# Tuning a minibinder against a prealbumin-like fold protein

The starting design was a 66-residue minibinder that laid its β-strands and loops against a helical face of the target, a prealbumin-like fold domain-containing protein from Eubacteriales. The structures and binding outcomes described here were all computed, and none was measured at the bench.

Target sequence: MKRIQKILITCLMIMICLSQPAYASKAKKGSLTTTYPCAGIEVQLYHVANEGKNSKFILEDRFSQYPIGLTNKTKDEWAGQAKALETYIHRDNVEADYTKQTDSSGKVSFEQLPRGLYLVTAKVHEEDGYIYTSMPYFITIPGKTVNGKRQYNVTTKA

Starting binder: MKKFKVNFLTDGLKYIILEDIKDAKVIPVDADNIYAVEFYYKKKYYLLFFDNKEDQELFIKLYYLN

Here is the predicted structure of the unmutated complex.
Amino acid sequence: MKRIQKILITCLMIMICLSQPAYASKAKKGSLTTTYPCAGIEVQLYHVANEGKNSKFILEDRFSQYPIGLTNKTKDEWAGQAKALETYIHRDNVEADYTKQTDSSGKVSFEQLPRGLYLVTAKVHEEDGYIYTSMPYFITIPGKTVNGKRQYNVTTKA
Amino acid sequence: MKKFKVNFLTDGLKYIILEDIKDAKVIPVDADNIYAVEFYYKKKYYLLFFDNKEDQELFIKLYYLN
Repeated sequence: MKRIQKILITCLMIMICLSQPAYASKAKKGSLTTTYPCAGIEVQLYHVANEGKNSKFILEDRFSQYPIGLTNKTKDEWAGQAKALETYIHRDNVEADYTKQTDSSGKVSFEQLPRGLYLVTAKVHEEDGYIYTSMPYFITIPGKTVNGKRQYNVTTKA
Repeated sequence: MKKFKVNFLTDGLKYIILEDIKDAKVIPVDADNIYAVEFYYKKKYYLLFFDNKEDQELFIKLYYLN
């Protein structure tokens, strides 16, 4: 257990060093609105990484052991990393940071999201003899630049 | 020689050769519609995803018969 104790002490020291006064509490927060085919689909959101300098992502500790890459990815490779991370999350029963169900129009919104890289997943949904599935995907808060501004209110369609 | 289409975790690979696979293992996932095998192929790590349990089981069966 000495390795686990050292890891816990190291994580605590990192958390202390990262707890900077006032600046983190004033960081702008964003939102994600996403649409699925029907109501009642359970959607999960995982805060996976913090955005560091030069748009580099720094994985949170609970994800740092997984063999996933977050740089220099094509669209297909990003989709592959999302699917891999979803697989590890379910293998290890990692808790989602946010869980909501889609409304009567198939929409769900997550508010007051800290900056970072997020994984969006949805449970398999069965309704009226049909099975609905969706691929997991990554988004960032803030999102892409539009008219010279990064977008803090991100909208996607699953 | 048996080939499987690879559509995950590697750019450019479309097929793998079963004889060249090392350390293939089922990833135990308690979730619907996730059927995955991890393995090494030519010293690189890959995940391979299947549409259903039956295809995952077939792949593993073929791997062990090799």

The binder's Ile27, Ile34, Leu47 and Phe49 gathered around the target's Ala84, Thr87 and Tyr88. At one end, binder Phe8 rested on Gly80 and Lys83, and Asp11 lay near the like-charged Glu77. At the other, binder residues 29 to 33 reached the target's His90 and Val124. Each design below was compared with its parent, the best design up to that point.

## D30L

The binder's Asp30, in a loop, only grazed the target's His90. In the prediction, D30L lowered affinity sharply, and the starting design remained the parent. No reliable complex emerged. So light a contact hardly explains the loss, though aspartate may have helped shape the loop.

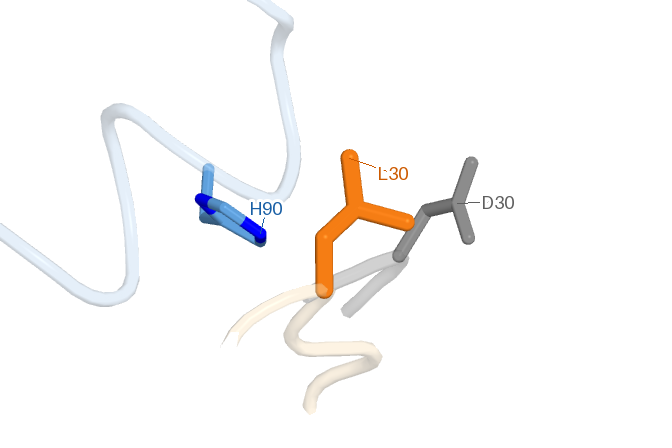
D30L beside target His90, with the old side chain gray, the new one orange and target residues blue. The close-ups each come from a single predicted structure, whose polar contacts are dashed; the discussion ignores those that don't recur across predictions.

## V29S + F49T

Both binder residues sat on strands, Val29 against the target's His90 and Phe49 against Lys83 and Thr87. In silico, the pair greatly weakened binding and was dropped. The binder had no dependable placement. Two small hydroxyl-bearing side chains probably offered too little nonpolar surface, but their effects could not be separated.

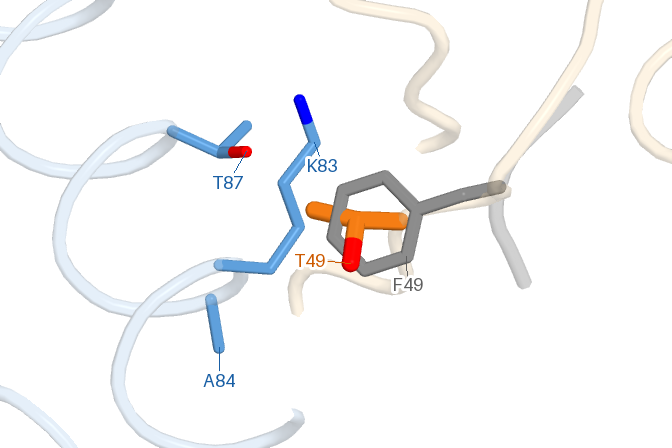
F49T with target Lys83, Ala84 and Thr87.

## I34T + L47N

Binder Ile34 lay against the target's Glu86, Thr87 and His90, while Leu47 covered Ala84 and Tyr88. Upon these mutations, the modelled complex formed far less readily, so the parent stood. Its arrangement was uncertain. Polar groups in the middle of this patch would likely shed water without finding partners in return.

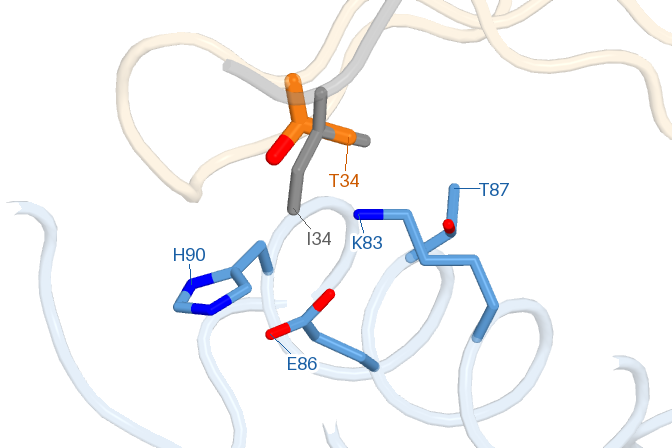
I34T laid onto the earlier design's pose, with target Lys83, Glu86, Thr87 and His90.

## I34L

Here binder Ile34, still against Glu86, Thr87 and His90, became its isomer leucine. In a word, the predicted binding was worse, and isoleucine stayed. No convincing pose was found. Since size and hydrophobicity were preserved, I suspect shape mattered: isoleucine branches at the β-carbon, which suits a strand and places its bulk nearer the backbone.

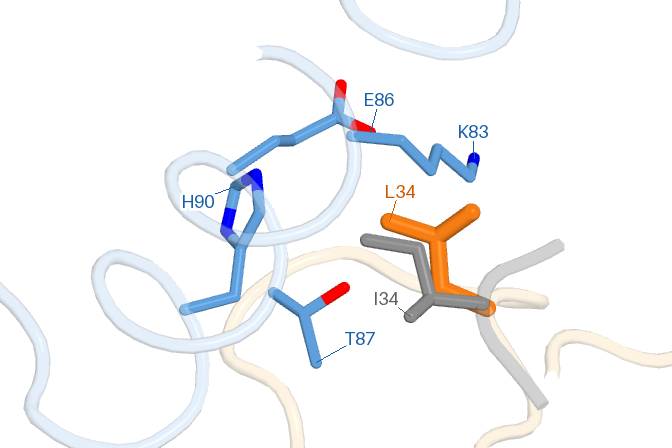
I34L laid onto the earlier design's pose, with target Lys83, Glu86, Thr87 and His90.

## F8E + D30I + L47Y

Binder Phe8 contacted the target's Gly80 and Lys83, Asp30 brushed His90, and Leu47 met Ala84 and Tyr88. Relative to the parent, this set was predicted to disfavor complex formation strongly and was discarded. With no trustworthy pose, the lost aromatic ring, the more hydrophobic loop and crowding at position 47 all remained possible causes.

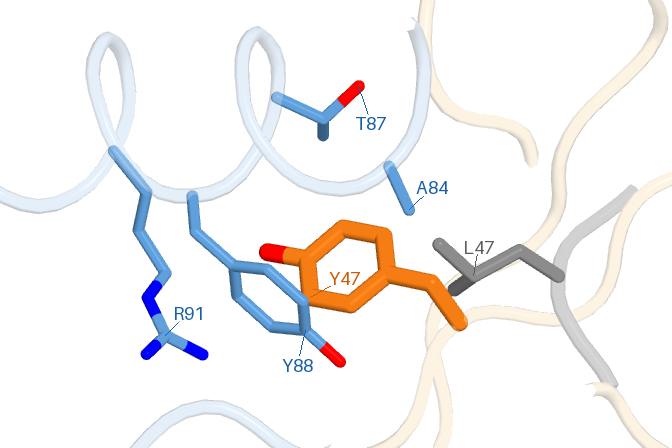
L47Y with target Ala84, Thr87, Tyr88 and Arg91.

## L9V + D32E + N33L

Binder Leu9 lightly touched the target's Gly80, Gln81 and Ala84. Asp32 just reached Val124, and Asn33 leaned on it. These mutations raised predicted affinity by a large margin, and the design became the parent.

Glu32 now lay against His90, Lys123 and Val124 and hydrogen-bonded to the Val124 backbone, plausibly thanks to its extra methylene. Leu33 gave Val124 a nonpolar partner, while Val9 made no lasting contact. Elsewhere on the binder, Thr10 met Gly80, Val29 moved from His90 to Arg91, and Ala31 left His90. A better grip on the target's loop seems a reasonable explanation, although no mutation was tested alone.

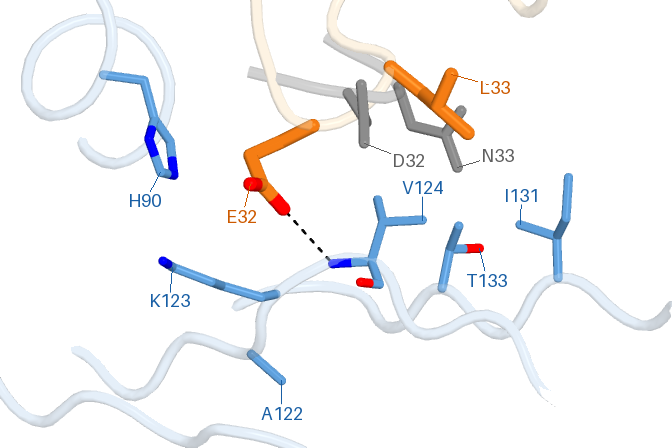
D32E and N33L with target residues including His90, Lys123 and Val124.

## T10Y + G12R + V29S

In the new parent, binder Thr10 rested on the target's Gly80, Gly12 skimmed Glu77, and Val29 met Arg91. The calculation gave this trio much lower affinity, and it was not kept. The binder found no clear seat. Arginine might have paired with Glu77, but losing a flexible glycine, adding a bulky ring or trimming Val29 could have outweighed that.

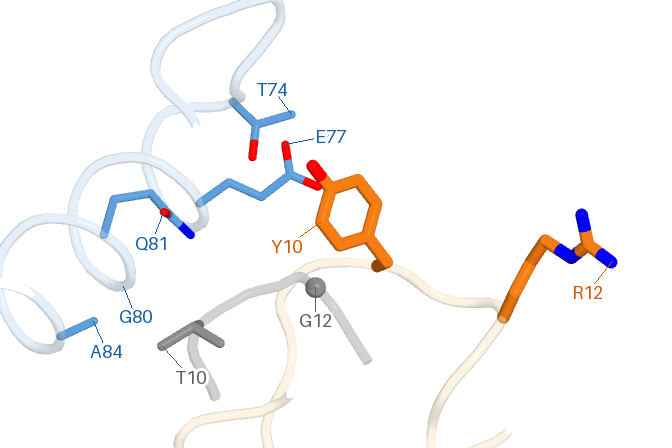
T10Y and G12R laid onto the earlier design's pose, with target residues including Glu77, Gly80 and Gln81.

## P28Q + V29Y + L33Y

Binder Pro28 and Val29 both touched the target's Arg91, and Leu33 sat on Val124. With these changes, the complex was predicted to form much less readily, leaving the parent in place. No pose could be trusted. The tyrosines may have been too large for sites that had held aliphatic side chains.

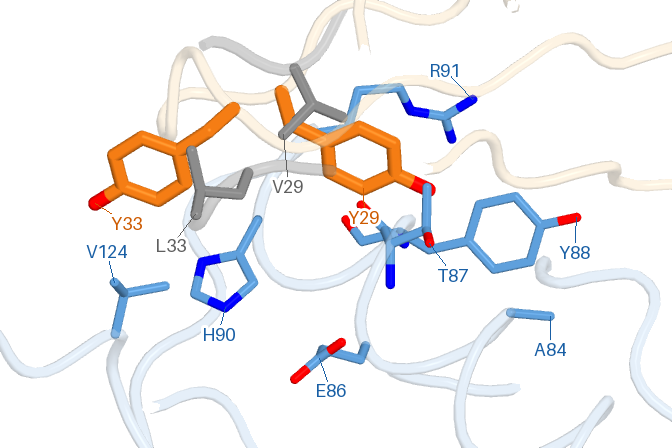
L33Y and V29Y laid onto the earlier design's pose, with target residues including His90, Arg91 and Val124.

## E32L + Y45W + F49S

Binder Glu32 held the target's His90, Lys123 and Val124. Tyr45 touched Pro67 and hydrogen-bonded to Tyr88, and Phe49 covered Lys83 and Thr87. My summary of this prediction would be much worse, and the set was rejected. The docking was unresolved. Leucine cannot make a side-chain hydrogen bond, tryptophan lacks tyrosine's hydroxyl, and serine cannot replace a ring, so any could have contributed.

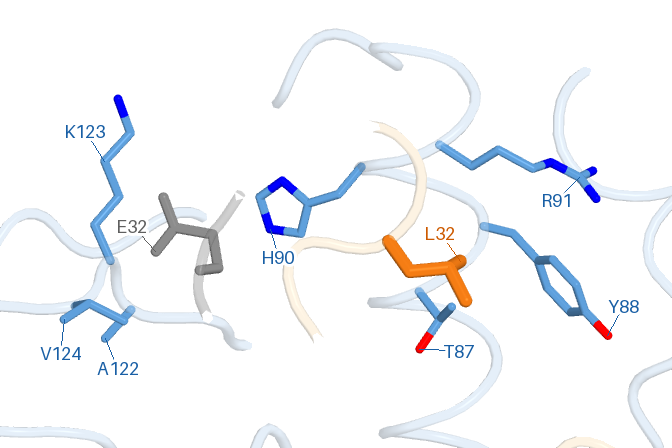
E32L laid onto the earlier design's pose, with target residues including His90, Lys123 and Val124.

## D55E

Asp55, in the binder's helix, had no persistent contact with the target. Against the parent, D55E appeared to favor complex formation in the model and was carried forward. Glu55 also stayed off the target, while binder Leu47 gained Thr87 and Tyr45 lost its hydrogen bond to Tyr88. The contacts did not explain the gain. Glutamate generally suits helices better than aspartate, so the effect may have come through the binder's own fold.

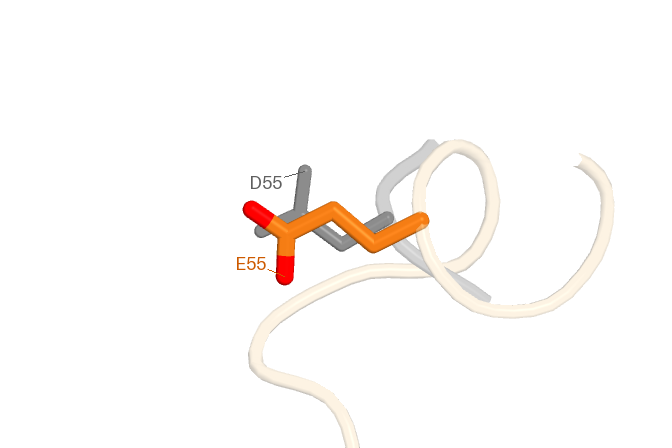
D55E, with no target residue close enough to be drawn.

## V29I + L48I + F49H

In this parent, binder Val29 touched the target's His90, Phe49 touched Lys83, and Leu48 had no regular partner on the target. The combination lowered predicted affinity and was set aside.

Ile29 reached Thr87 as well as His90, His49 kept Lys83 and hydrogen-bonded to Thr87, and Ile48 stayed clear. Binder Glu38 formed a salt bridge with Arg91, and Tyr45 regained its bond to Tyr88. However, Phe8 lost Gly80, Lys83 and Met135, so the new polar contacts may not have repaid the lost packing.

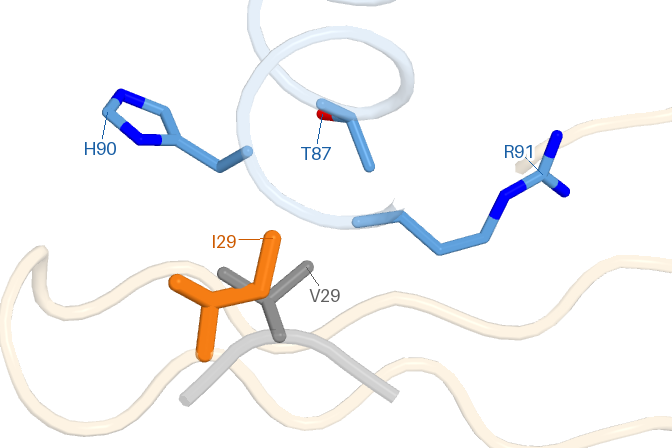
V29I with target Thr87, His90 and Arg91.

## F49H

Binder Phe49, lying on the target's Lys83, was changed on its own. In silico, F49H cut affinity severely, so phenylalanine was retained. No well-defined complex resulted. The smaller, more polar imidazole was probably a poor substitute for a phenyl ring against the aliphatic stem of the lysine.

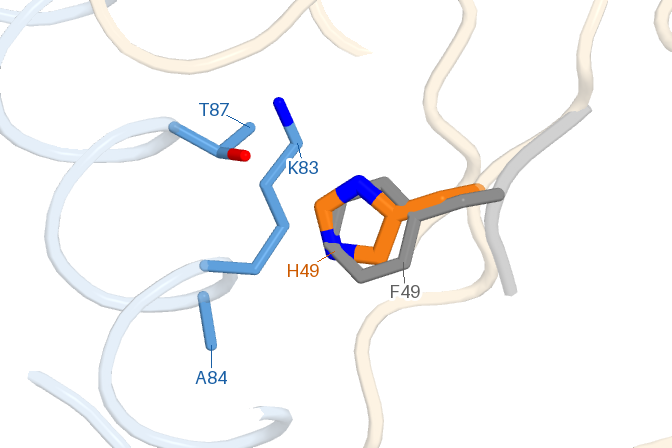
F49H laid onto the earlier design's pose, with target Lys83, Ala84 and Thr87.

## V29I + F49H

This design altered binder Val29, next to the target's His90, along with Phe49, next to Lys83. The modelled complex formed far less readily, and the parent was unchanged. The pose was again doubtful, so Ile29 did not rescue the histidine. The milder loss when L48I was also present had no obvious explanation.

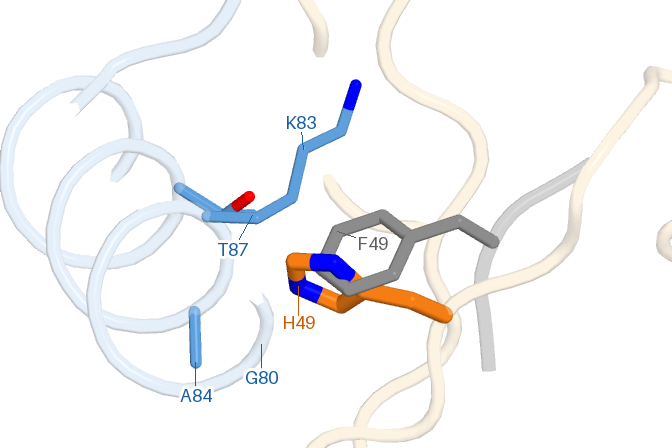
F49H with target Gly80, Lys83, Ala84 and Thr87.

## P28T + V29I

Binder Pro28 lay against the target's Arg91 and Val29 against His90. In a word, predicted binding was better, and this design became the parent.

Thr28 made no sustained contact, but Ile29 spanned Thr87, His90 and Arg91. Binder Glu38 also settled against Tyr88, and Phe49 regained Thr87. Isoleucine's extra carbon may have filled space along the helix, and threonine may have suited the strand better than proline. Neither was isolated, so they shared the credit.

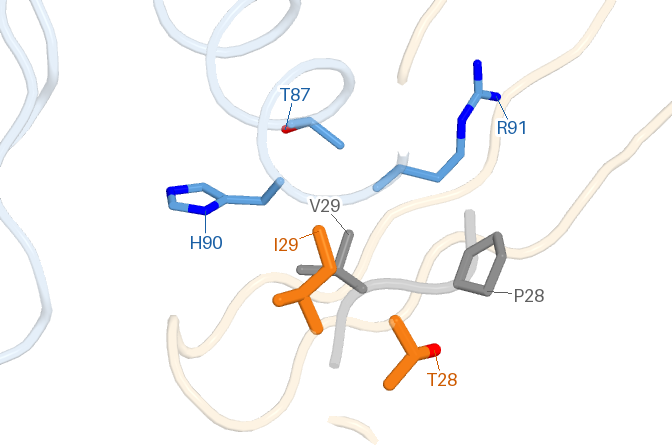
V29I and P28T with target Thr87, His90 and Arg91.

## I29Q + E38W

Binder Ile29 covered the target's Thr87, His90 and Arg91, while Glu38 touched and hydrogen-bonded to Tyr88. Compared with the parent, the pair was computed to disfavor the complex heavily and was abandoned. No credible placement remained. Glutamine probably packed less well than isoleucine, and tryptophan swapped a hydrogen-bond acceptor for considerable bulk.

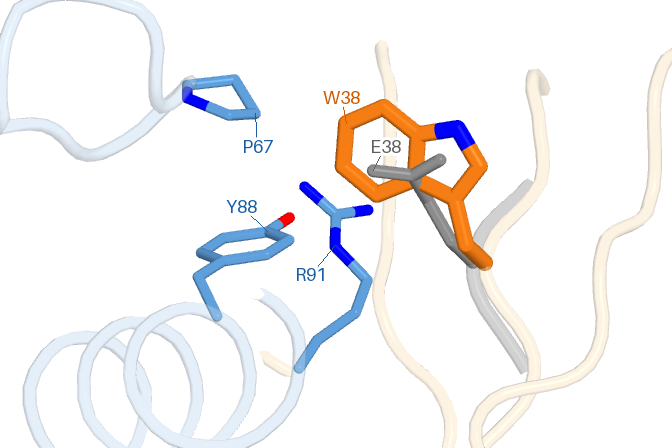
E38W with target Pro67, Tyr88 and Arg91.

## I27Y

Binder Ile27 rested on the target's Thr87 and Arg91. I27Y brought a steep fall in predicted affinity, and isoleucine was kept. Tyr27 held both contacts and even hydrogen-bonded to Arg91, but neighboring Ile29 lost Thr87. The ring may have disturbed the close fit around that threonine, though the contacts only partly accounted for so large a drop.

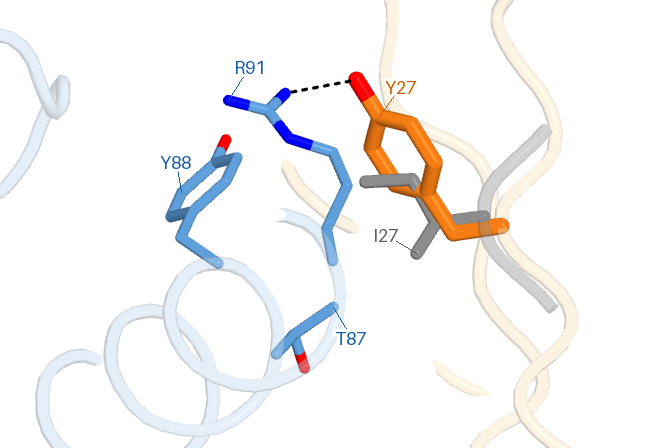
I27Y with target Thr87, Tyr88 and Arg91.

## E19K + A31S + F49H

Binder Glu19 had no stable target contact, Ala31 grazed Val124, and Phe49 lay on Lys83 and Thr87. By calculation, these mutations lowered affinity, and the parent stayed. Lys19 remained off the target and Ser31 still only grazed Val124. His49 kept Lys83 and hydrogen-bonded to Thr87, while binder Ile34 gained His90 and Ile29 lost Thr87. Given its effect alone, histidine was the likeliest cause.

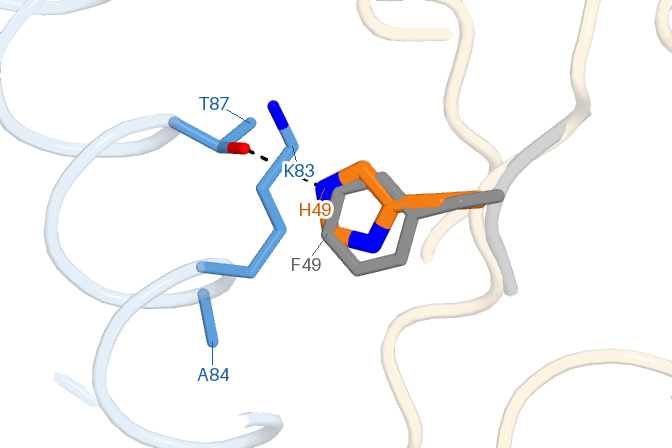
F49H with target Lys83, Ala84 and Thr87.

## L9V + P28T + V29I + D32E + N33L + D55E

The best design overall carried these six mutations, and its predicted binding was far better than that of the start.

Final binder: MKKFKVNFVTDGLKYIILEDIKDAKVITIDAELIYAVEFYYKKKYYLLFFDNKEEQELFIKLYYLN

Its interface was modelled with confidence. Binder Asp11, though never mutated, now formed a salt bridge with the target's Lys73 and a hydrogen bond to Gln81.

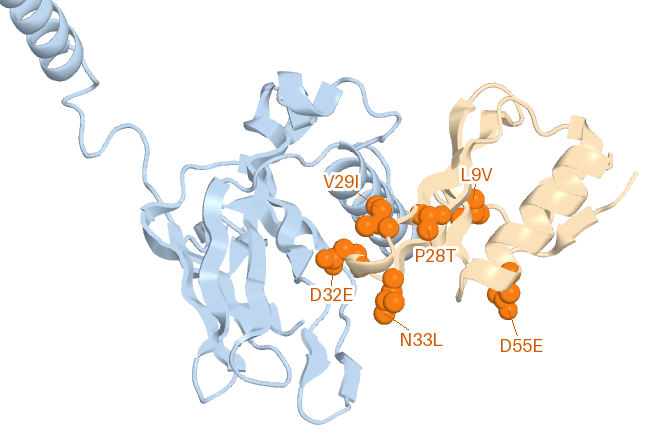
The final complex, with the target pale blue, the binder pale orange and side chains that differ from the start as orange spheres.

## What this target wants from a binder

The predictions favored close nonpolar packing along the target's helix, centered on Thr87. That meant isoleucine at binder positions 27, 29 and 34, leucine at 47 over Ala84 and Tyr88, and phenylalanine at 8 and 49 against Lys83. Around the rim, they favored Glu32 reaching the Val124 backbone, Leu33 on its side chain, Glu38 at Tyr88 and Tyr45 on Pro67, although these were only changed in combination.

The clearest things to avoid, each predicted to weaken binding on its own, were leucine at 30 or 34, tyrosine at 27 and histidine at 49. Combinations that put polar or bulky side chains into the central patch also fared poorly, and a new hydrogen bond did not appear to compensate for disturbed packing.